# Fitting a minibinder to a Lactobacillus ImmA/IrrE family metallo-endopeptidase

Target sequence: MNYINQRNYNDLINWLMNYCLDNGIGAVLTNELPNDIGGKSYLIPANLVIVNNKWKNKMEVPFIFAHEIGHIFTGVPCSYHASITNNIKEETEANKFAIKLLRKYCTCNDIYFDNYYNFAQIFCIPKKYFYLVPDSQEDWILS

Starting binder, 74 residues: MSETMRRAAEFAANPKNFLLLELITNKKDIAKKEPEILKRFSELNEDQKEVFIMFLEAYAEDHEELKKLLKIVQ

Structure prediction before any mutation:
Amino acid sequence: MNYINQRNYNDLINWLMNYCLDNGIGAVLTNELPNDIGGKSYLIPANLVIVNNKWKNKMEVPFIFAHEIGHIFTGVPCSYHASITNNIKEETEANKFAIKLLRKYCTCNDIYFDNYYNFAQIFCIPKKYFYLVPDSQEDWILS
Amino acid sequence: MSETMRRAAEFAANPKNFLLLELITNKKDIAKKEPEILKRFSELNEDQKEVFIMFLEAYAEDHEELKKLLKIVQ
């Protein structure tokens, strides 16, 4: 399972880039930002995702990418120019989306896990977000 | 992807432009930041100014201090 991150990193990044293309999201992986900036998403003037390829923990970059995509889909719809916020609820929804997106990648590529712990390790999900991954084996397997 | 979307993404991926955008997108303390915003704007080339104005127009729609800033740079 860990070898998938090491061998399939580029496949995952390309899959996420294609996901953006298919959904009208402009996505850029940049090498030019400082290593303490992970990424940024914009809903205006267009749906944009900027991901820092030089993020200090390179193995987290796919999750950060999925997280920024999550902001595009889970942002507040009724006044999105004025209502883009950094509150805890919107970050939680973006992280839930990211986990769901990475599970979709696994399903699309016939990658299966026994439990959330193995999934989280393979995709280098930061420990502070483990509470968002299903913690029962039955829920995890059926998802 | 539209040419406008491509220009905006490339603009935002540049570190100086990224930091300039951070000054306006959180919508906090705009009047206090205005001298810094205007200085950084003046250092942009013409194409970069056009792209920054696209972002500023979008973020200013419901924000009075950003609307004032928009009038200054147009």

The site on this metallo-endopeptidase combines strands and loops. The target's strands present a largely nonpolar surface that includes Gly26, Val28, Tyr42, Leu48 and Ile50, along with the charged Lys40. Its loops add Glu32, Leu33, Ile37 and the stretch from Ile44 to Ala46. The starting binder, which is the first lead, meets this surface mainly with helices 1, 2 and 4. All structures and outcomes described here are computed predictions, not measurements.

## 1. Ala9 to Ile

Ala9, in the binder's first helix, only grazes target Val28, Leu48 and Ile50. The Ile mutant ranks about level with the starting design and is not kept. Ile9 rests against target Gly26, Ala27, Val28 and Leu48, but binder Ala13 loses its backbone hydrogen bond to Thr30 and its contact with Ile50. The gains and losses may cancel.

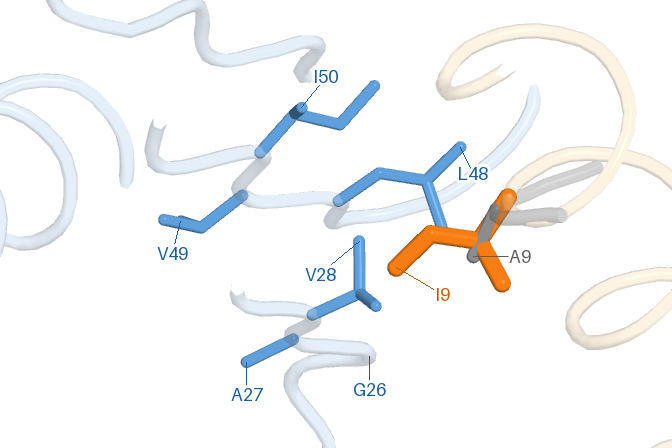
Ala9 to Ile, with the old side chain in gray, the new in orange and target residues, including Val28 and Leu48, in blue. Each close-up shows one of several predicted models, with close polar atoms joined by dashes; the text follows the consensus of the predictions, so the two can differ.

## 2. Phe18 to Met and Glu22 to Tyr

In helix 2, Phe18 lies against target Leu33, Ile37 and Lys40, while Glu22 forms a salt bridge with that lysine. The double mutant is a poorer predicted binder. Met18 keeps Leu33 and Lys40 but misses Ile37, Tyr22 finds no lasting partner, and the binder's Ala13 hydrogen bond disappears. Either the reduced packing or the lost salt bridge could be responsible.

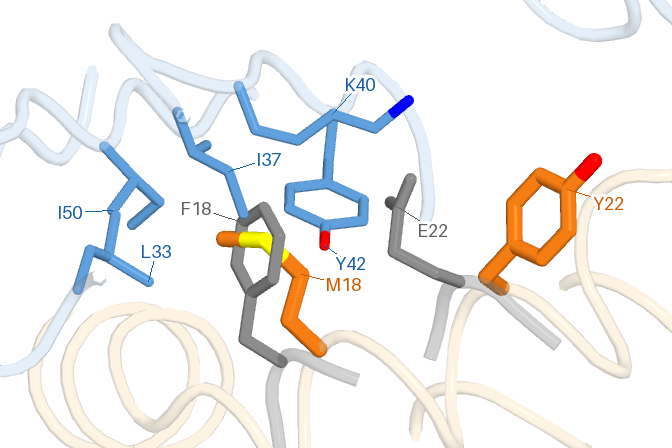
Phe18 to Met and Glu22 to Tyr beside target Leu33, Ile37 and Lys40.

## 3. Ala8 to Arg and Leu19 to Met

Binder Ala8 brushes target Leu48, and Leu19 has no regular partner. This mutant comes out ahead and becomes the current lead. Arg8 leans on target Pro45, Met19 just reaches Pro34 and Ile37, and binder Met5 gains Leu48, although Ala13 loses its hold on Thr30 and Ile50. Longer reach toward the target's loops may help, but neither change can be credited alone.

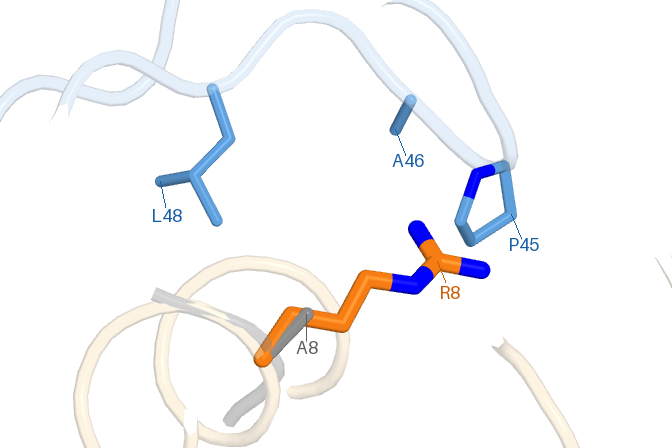
Ala8 to Arg near target Pro45, Ala46 and Leu48.

## 4. Arg8 to Lys and Phe18 to Arg

In the current lead, Arg8 contacts target Pro45, and Phe18 sits among Leu33, Ile37 and Lys40. The mutant ranks far lower. The prediction no longer places the binder with confidence, so new contacts cannot be read. Arg18 is the likelier cause, since it brings a positive charge to nonpolar side chains and a lysine, but Lys8 may contribute.

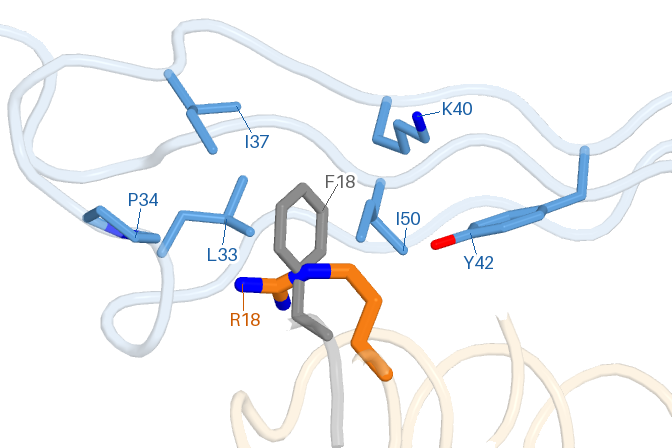
Phe18 to Arg with target Leu33, Ile37, Lys40 and Tyr42.

## 5. Phe18 to Asp

Here the only change replaces the binder ring that touches target Leu33, Ile37 and Lys40. The result is a much poorer predicted binder, again without a reliable placement. Aspartate could in principle pair with Lys40, but it is short and costly to remove from water. Together with the Met and Arg mutants, this suggests that the patch prefers a large nonpolar surface to either charge.

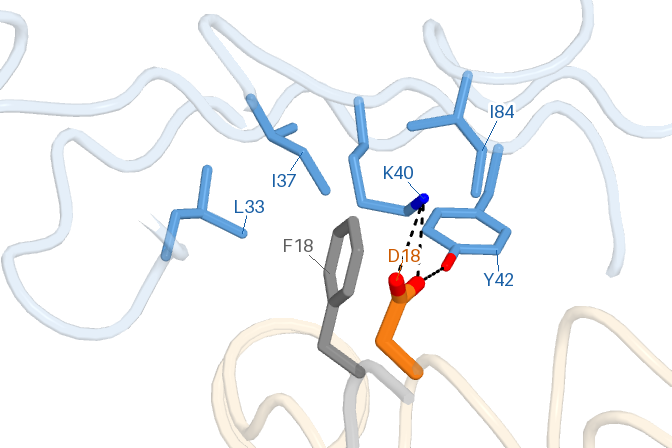
Phe18 to Asp with target Leu33, Ile37, Lys40 and Tyr42.

## 6. Lys27 to Trp and Met54 to His

Lys27, in a binder loop, makes glancing contact with target Cys78, as Met54 in helix 4 does with Pro45. The pair comes out behind the current lead. Trp27 settles against target His81, His54 still only skims Pro45, and binder Met1 picks up Gly26. These contacts do not explain the decline, but they show that added contact need not improve a prediction.

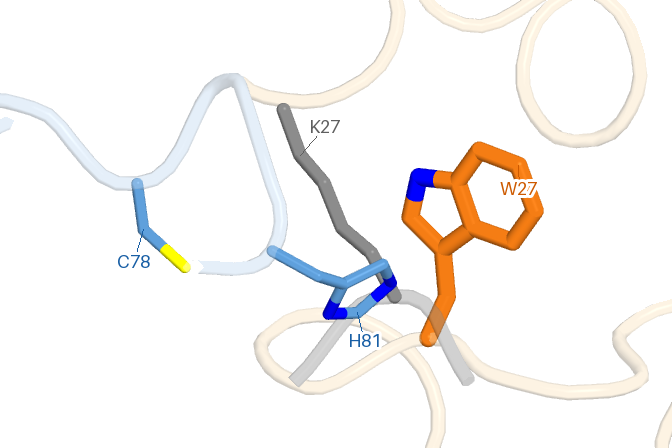
Lys27 to Trp near target Cys78 and His81.

## 7. Ala9 to Leu

The current lead still has Ala9, in faint contact with target Val28, Leu48 and Ile50. With Leu it ranks higher, and the change is carried forward. Leu9 covers target Gly26, Ala27, Val28 and Leu48. Binder Arg8 and Phe55 also gain Leu48, while Ala12 loses Tyr42.

Ile reached the same residues without benefit, so filling the space is not the whole explanation. Leucine may suit the helix better than the β-branched isoleucine, although the two were tried in different leads.

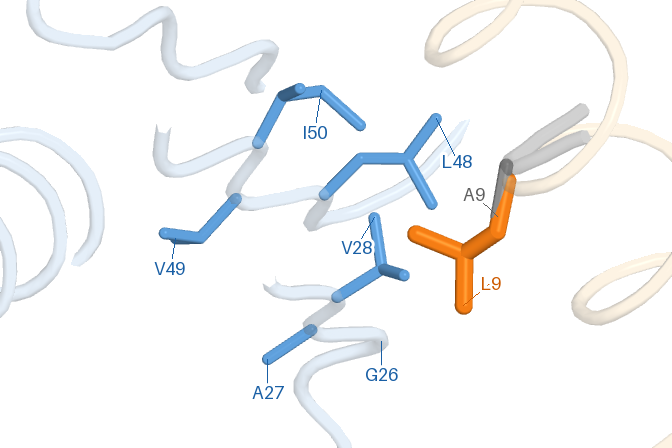
Ala9 to Leu against target Gly26, Ala27, Val28 and Leu48.

## 8. Asn14 to Asp

Asn14 links the binder's first two helices and has no persistent contact with the target. The ranking is essentially unchanged, so Asn stays. Asp14 finds no partner either, which probably explains why the added charge matters little in this lead.

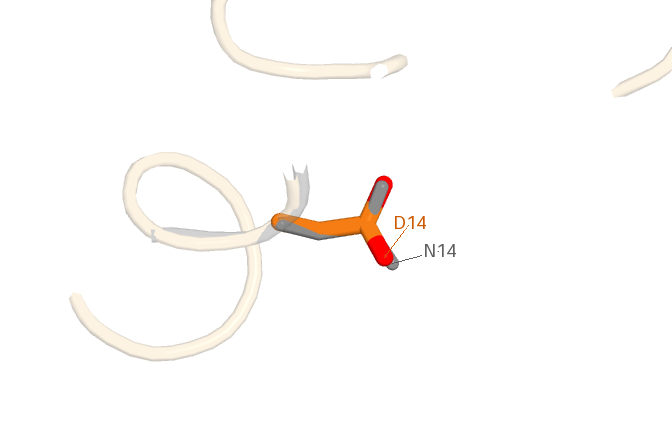
Asn14 to Asp, with no target residue close enough to draw.

## 9. Leu21 to Lys

Leu21 in helix 2 rests on target Tyr42. Lysine here makes a poorer predicted binder. Lys21 does not engage the target consistently, and the binder docks differently. The leucine probably helps seat helix 2 through nonpolar contact with the ring, a role for which a flexible, charged side chain is less suited.

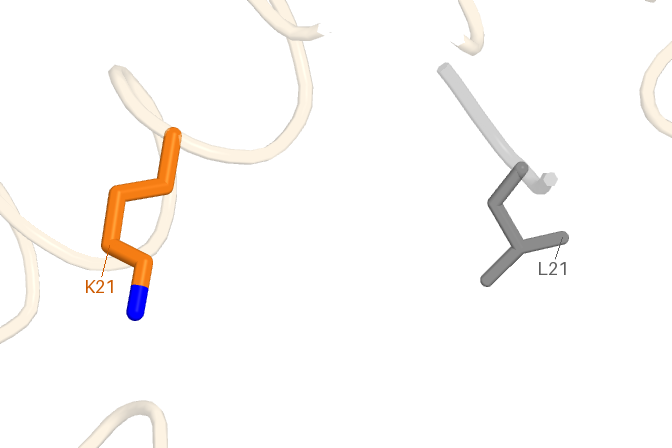
Leu21 to Lys, with the old binder overlaid on the new pose and no target residue near enough to draw.

## 10. Pro15 to Arg

Pro15, at the start of helix 2, lies against target Glu32. The mutant comes out ahead in the prediction and takes over as the current lead. Arg15 contacts target Pro34, binder Ala13 regains its backbone hydrogen bond to Thr30, and binder Asn14 now hydrogen-bonds to Glu32. Removing the rigid proline may let the neighboring backbone settle against the target. No salt bridge to Arg15 appears, so its charge may be secondary.

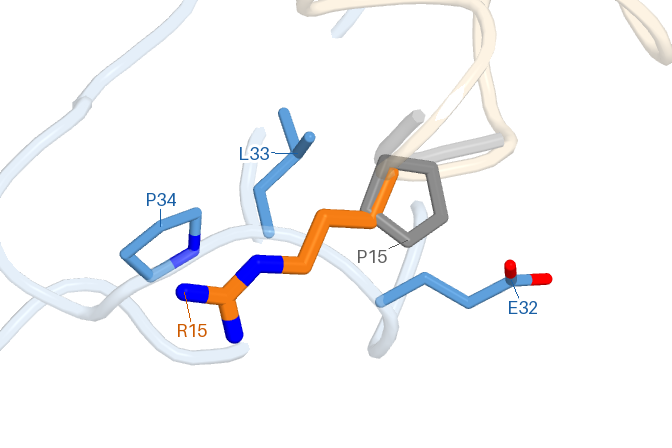
Pro15 to Arg beside target Glu32, Leu33 and Pro34.

## 11. Asn26 to Glu

Binder Asn26 occupies a loop and has no stable target contact. The Glu mutant ranks alongside the current lead, which is retained. Glu26 is likewise unengaged. Elsewhere, binder Arg15 adds a backbone hydrogen bond to target Glu32 and Phe18 reaches Pro34, with no evident benefit.

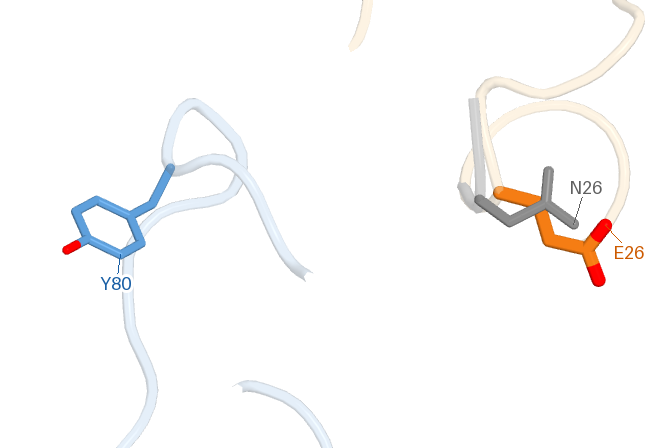
Asn26 to Glu near target Tyr80.

## 12. Asn26 to Phe and Lys27 to Gln

Neither of these binder loop residues holds the target steadily in the current lead. Changing both gives a comparable predicted binder, and neither change is adopted. Phe26 grazes target Tyr80, and Gln27 grazes Cys78 and Tyr80. Binder Arg15 gains hydrogen bonds with target Glu32 and Leu33. Such bonds may add little where water can supply equivalent ones.

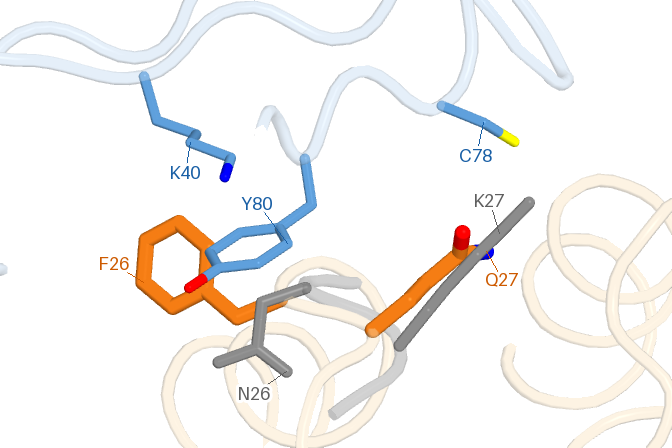
Asn26 to Phe and Lys27 to Gln with target Lys40, Cys78 and Tyr80.

## 13. Asn26 to Arg

Binder Asn26, still without a regular partner, now becomes arginine. This mutant falls far behind in the prediction. The binder takes a different pose, and Arg26 makes no lasting contact that would explain why. Since Glu and Phe were tolerated, extra positive charge beside binder Lys27 and Lys28 is one possible cause.

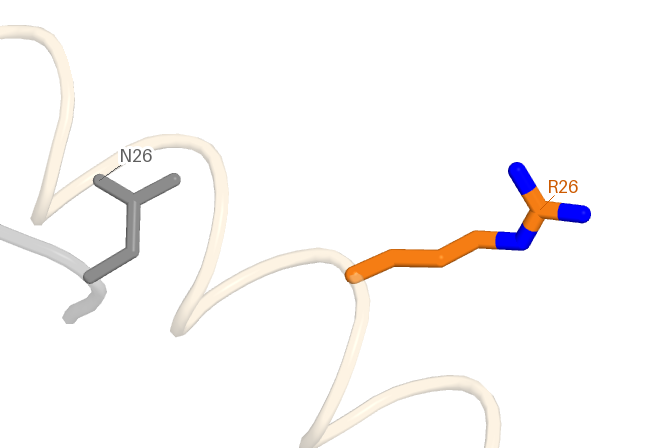
Asn26 to Arg, with the old binder overlaid on the new pose and no target residue near enough to draw.

## 14. Lys28 to Glu

Lys28, in the same binder loop, has no sustained contact with the target. Reversing its charge leaves the mutant neither ahead nor behind, and the current lead stands. Glu28 also remains free, as would fit a side chain facing solvent.

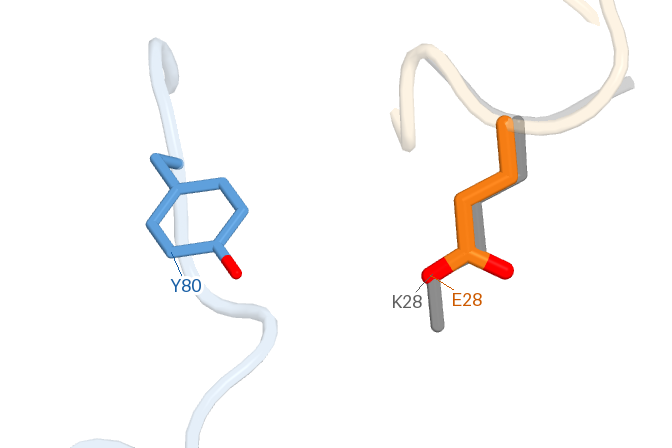
Lys28 to Glu near target Tyr80.

## 15. Met5 to Lys and Lys32 to Glu

Binder Met5 lies over target Gly26, Ala46 and Leu48, while Lys32 in helix 3 has no regular target partner. The mutant ranks about the same and is set aside. Lys5 keeps Ala46 and Leu48 and trades Gly26 for a hydrogen bond to the backbone of target Gly24. The binder's new Glu32 stays unengaged, its Arg15 and Phe18 gain contacts, and its Arg8 loses Ala46. The hydrocarbon stem of lysine plausibly stands in for methionine.

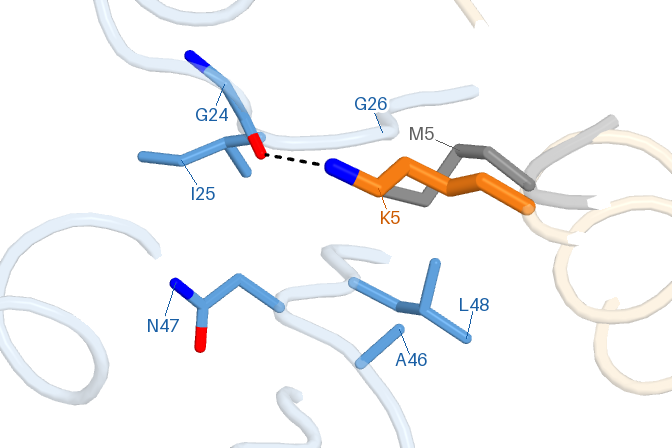
Met5 to Lys with target Gly24, Gly26, Ala46 and Leu48.

## 16. Tyr59 to Trp

Tyr59 in helix 4 rests against target Ile44. The prediction puts the Trp mutant on a par with the current lead, so Tyr remains. Trp59 touches target Tyr42 and Ile44 and hydrogen-bonds to the Ile44 backbone. However, binder Leu21 loses Tyr42, Ala58 loses Ile44, and the contacts of Arg15 and Phe18 shift. The larger ring seems to gain at its neighbors' expense.

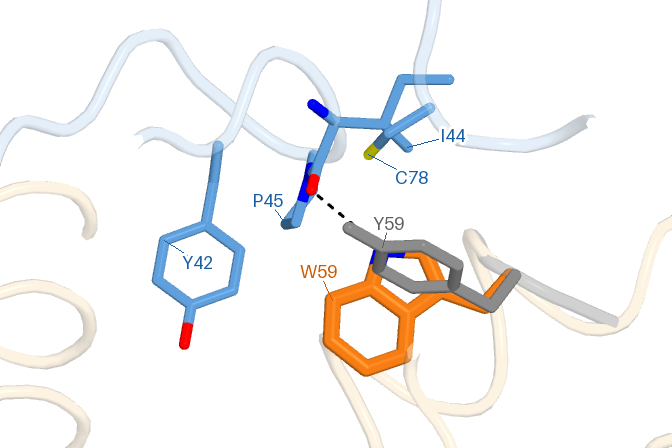
Tyr59 to Trp beside target Tyr42, Ile44 and Pro45.

## The resulting design and what the target favors

The best design overall is mutant 10: MSETMRRRLEFAANRKNFMLLELITNKKDIAKKEPEILKRFSELNEDQKEVFIMFLEAYAEDHEELKKLLKIVQ

It carries Ala8 to Arg, Ala9 to Leu, Pro15 to Arg and Leu19 to Met. It ranks far higher than the starting binder, and its interface is predicted with confidence.

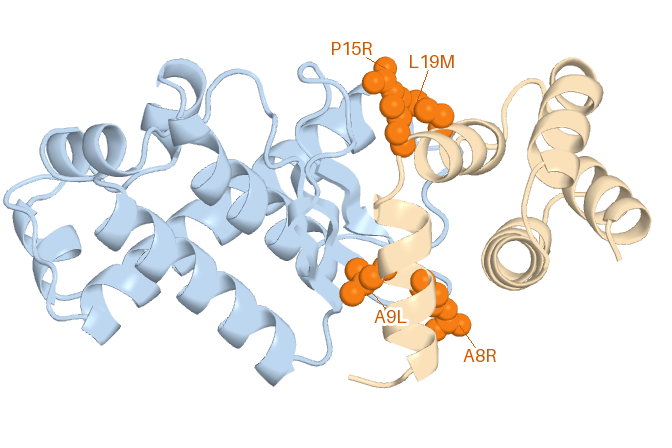
The final complex, with the target in pale blue, the binder in pale orange and side chains that differ from the start as orange spheres.

The predictions favor broad nonpolar coverage of the target's strands and adjoining loops. In binder helix 1, this means leucine at position 9 over target Gly26 to Val28 and Leu48, with Ala12 against Tyr42 and Ile50. Long side chains at binder positions 5 and 8 reach target Ala46 and Leu48, and can carry charged tips. In helix 4, Phe55, Ala58 and an aromatic residue at 59 cover the region around target Tyr42, Ile44 and Pro45.

In helix 2, the favored arrangement has Phe18 against target Leu33, Ile37 and Lys40, Met19 on Pro34, Leu21 on Tyr42 and Glu22 paired with Lys40, although positions 19 and 22 were never changed alone. Arginine is preferred to proline at binder position 15, where it comes with hydrogen bonds from the preceding residues to target Thr30 and Glu32.

The predictions argue against charge at binder positions 18 and 21, and against arginine at 26. Extra contacts toward target Cys78, Tyr80 and His81 bring no predicted advantage in the mutants tried, and neither do larger side chains whose new contacts merely replace those of their neighbors.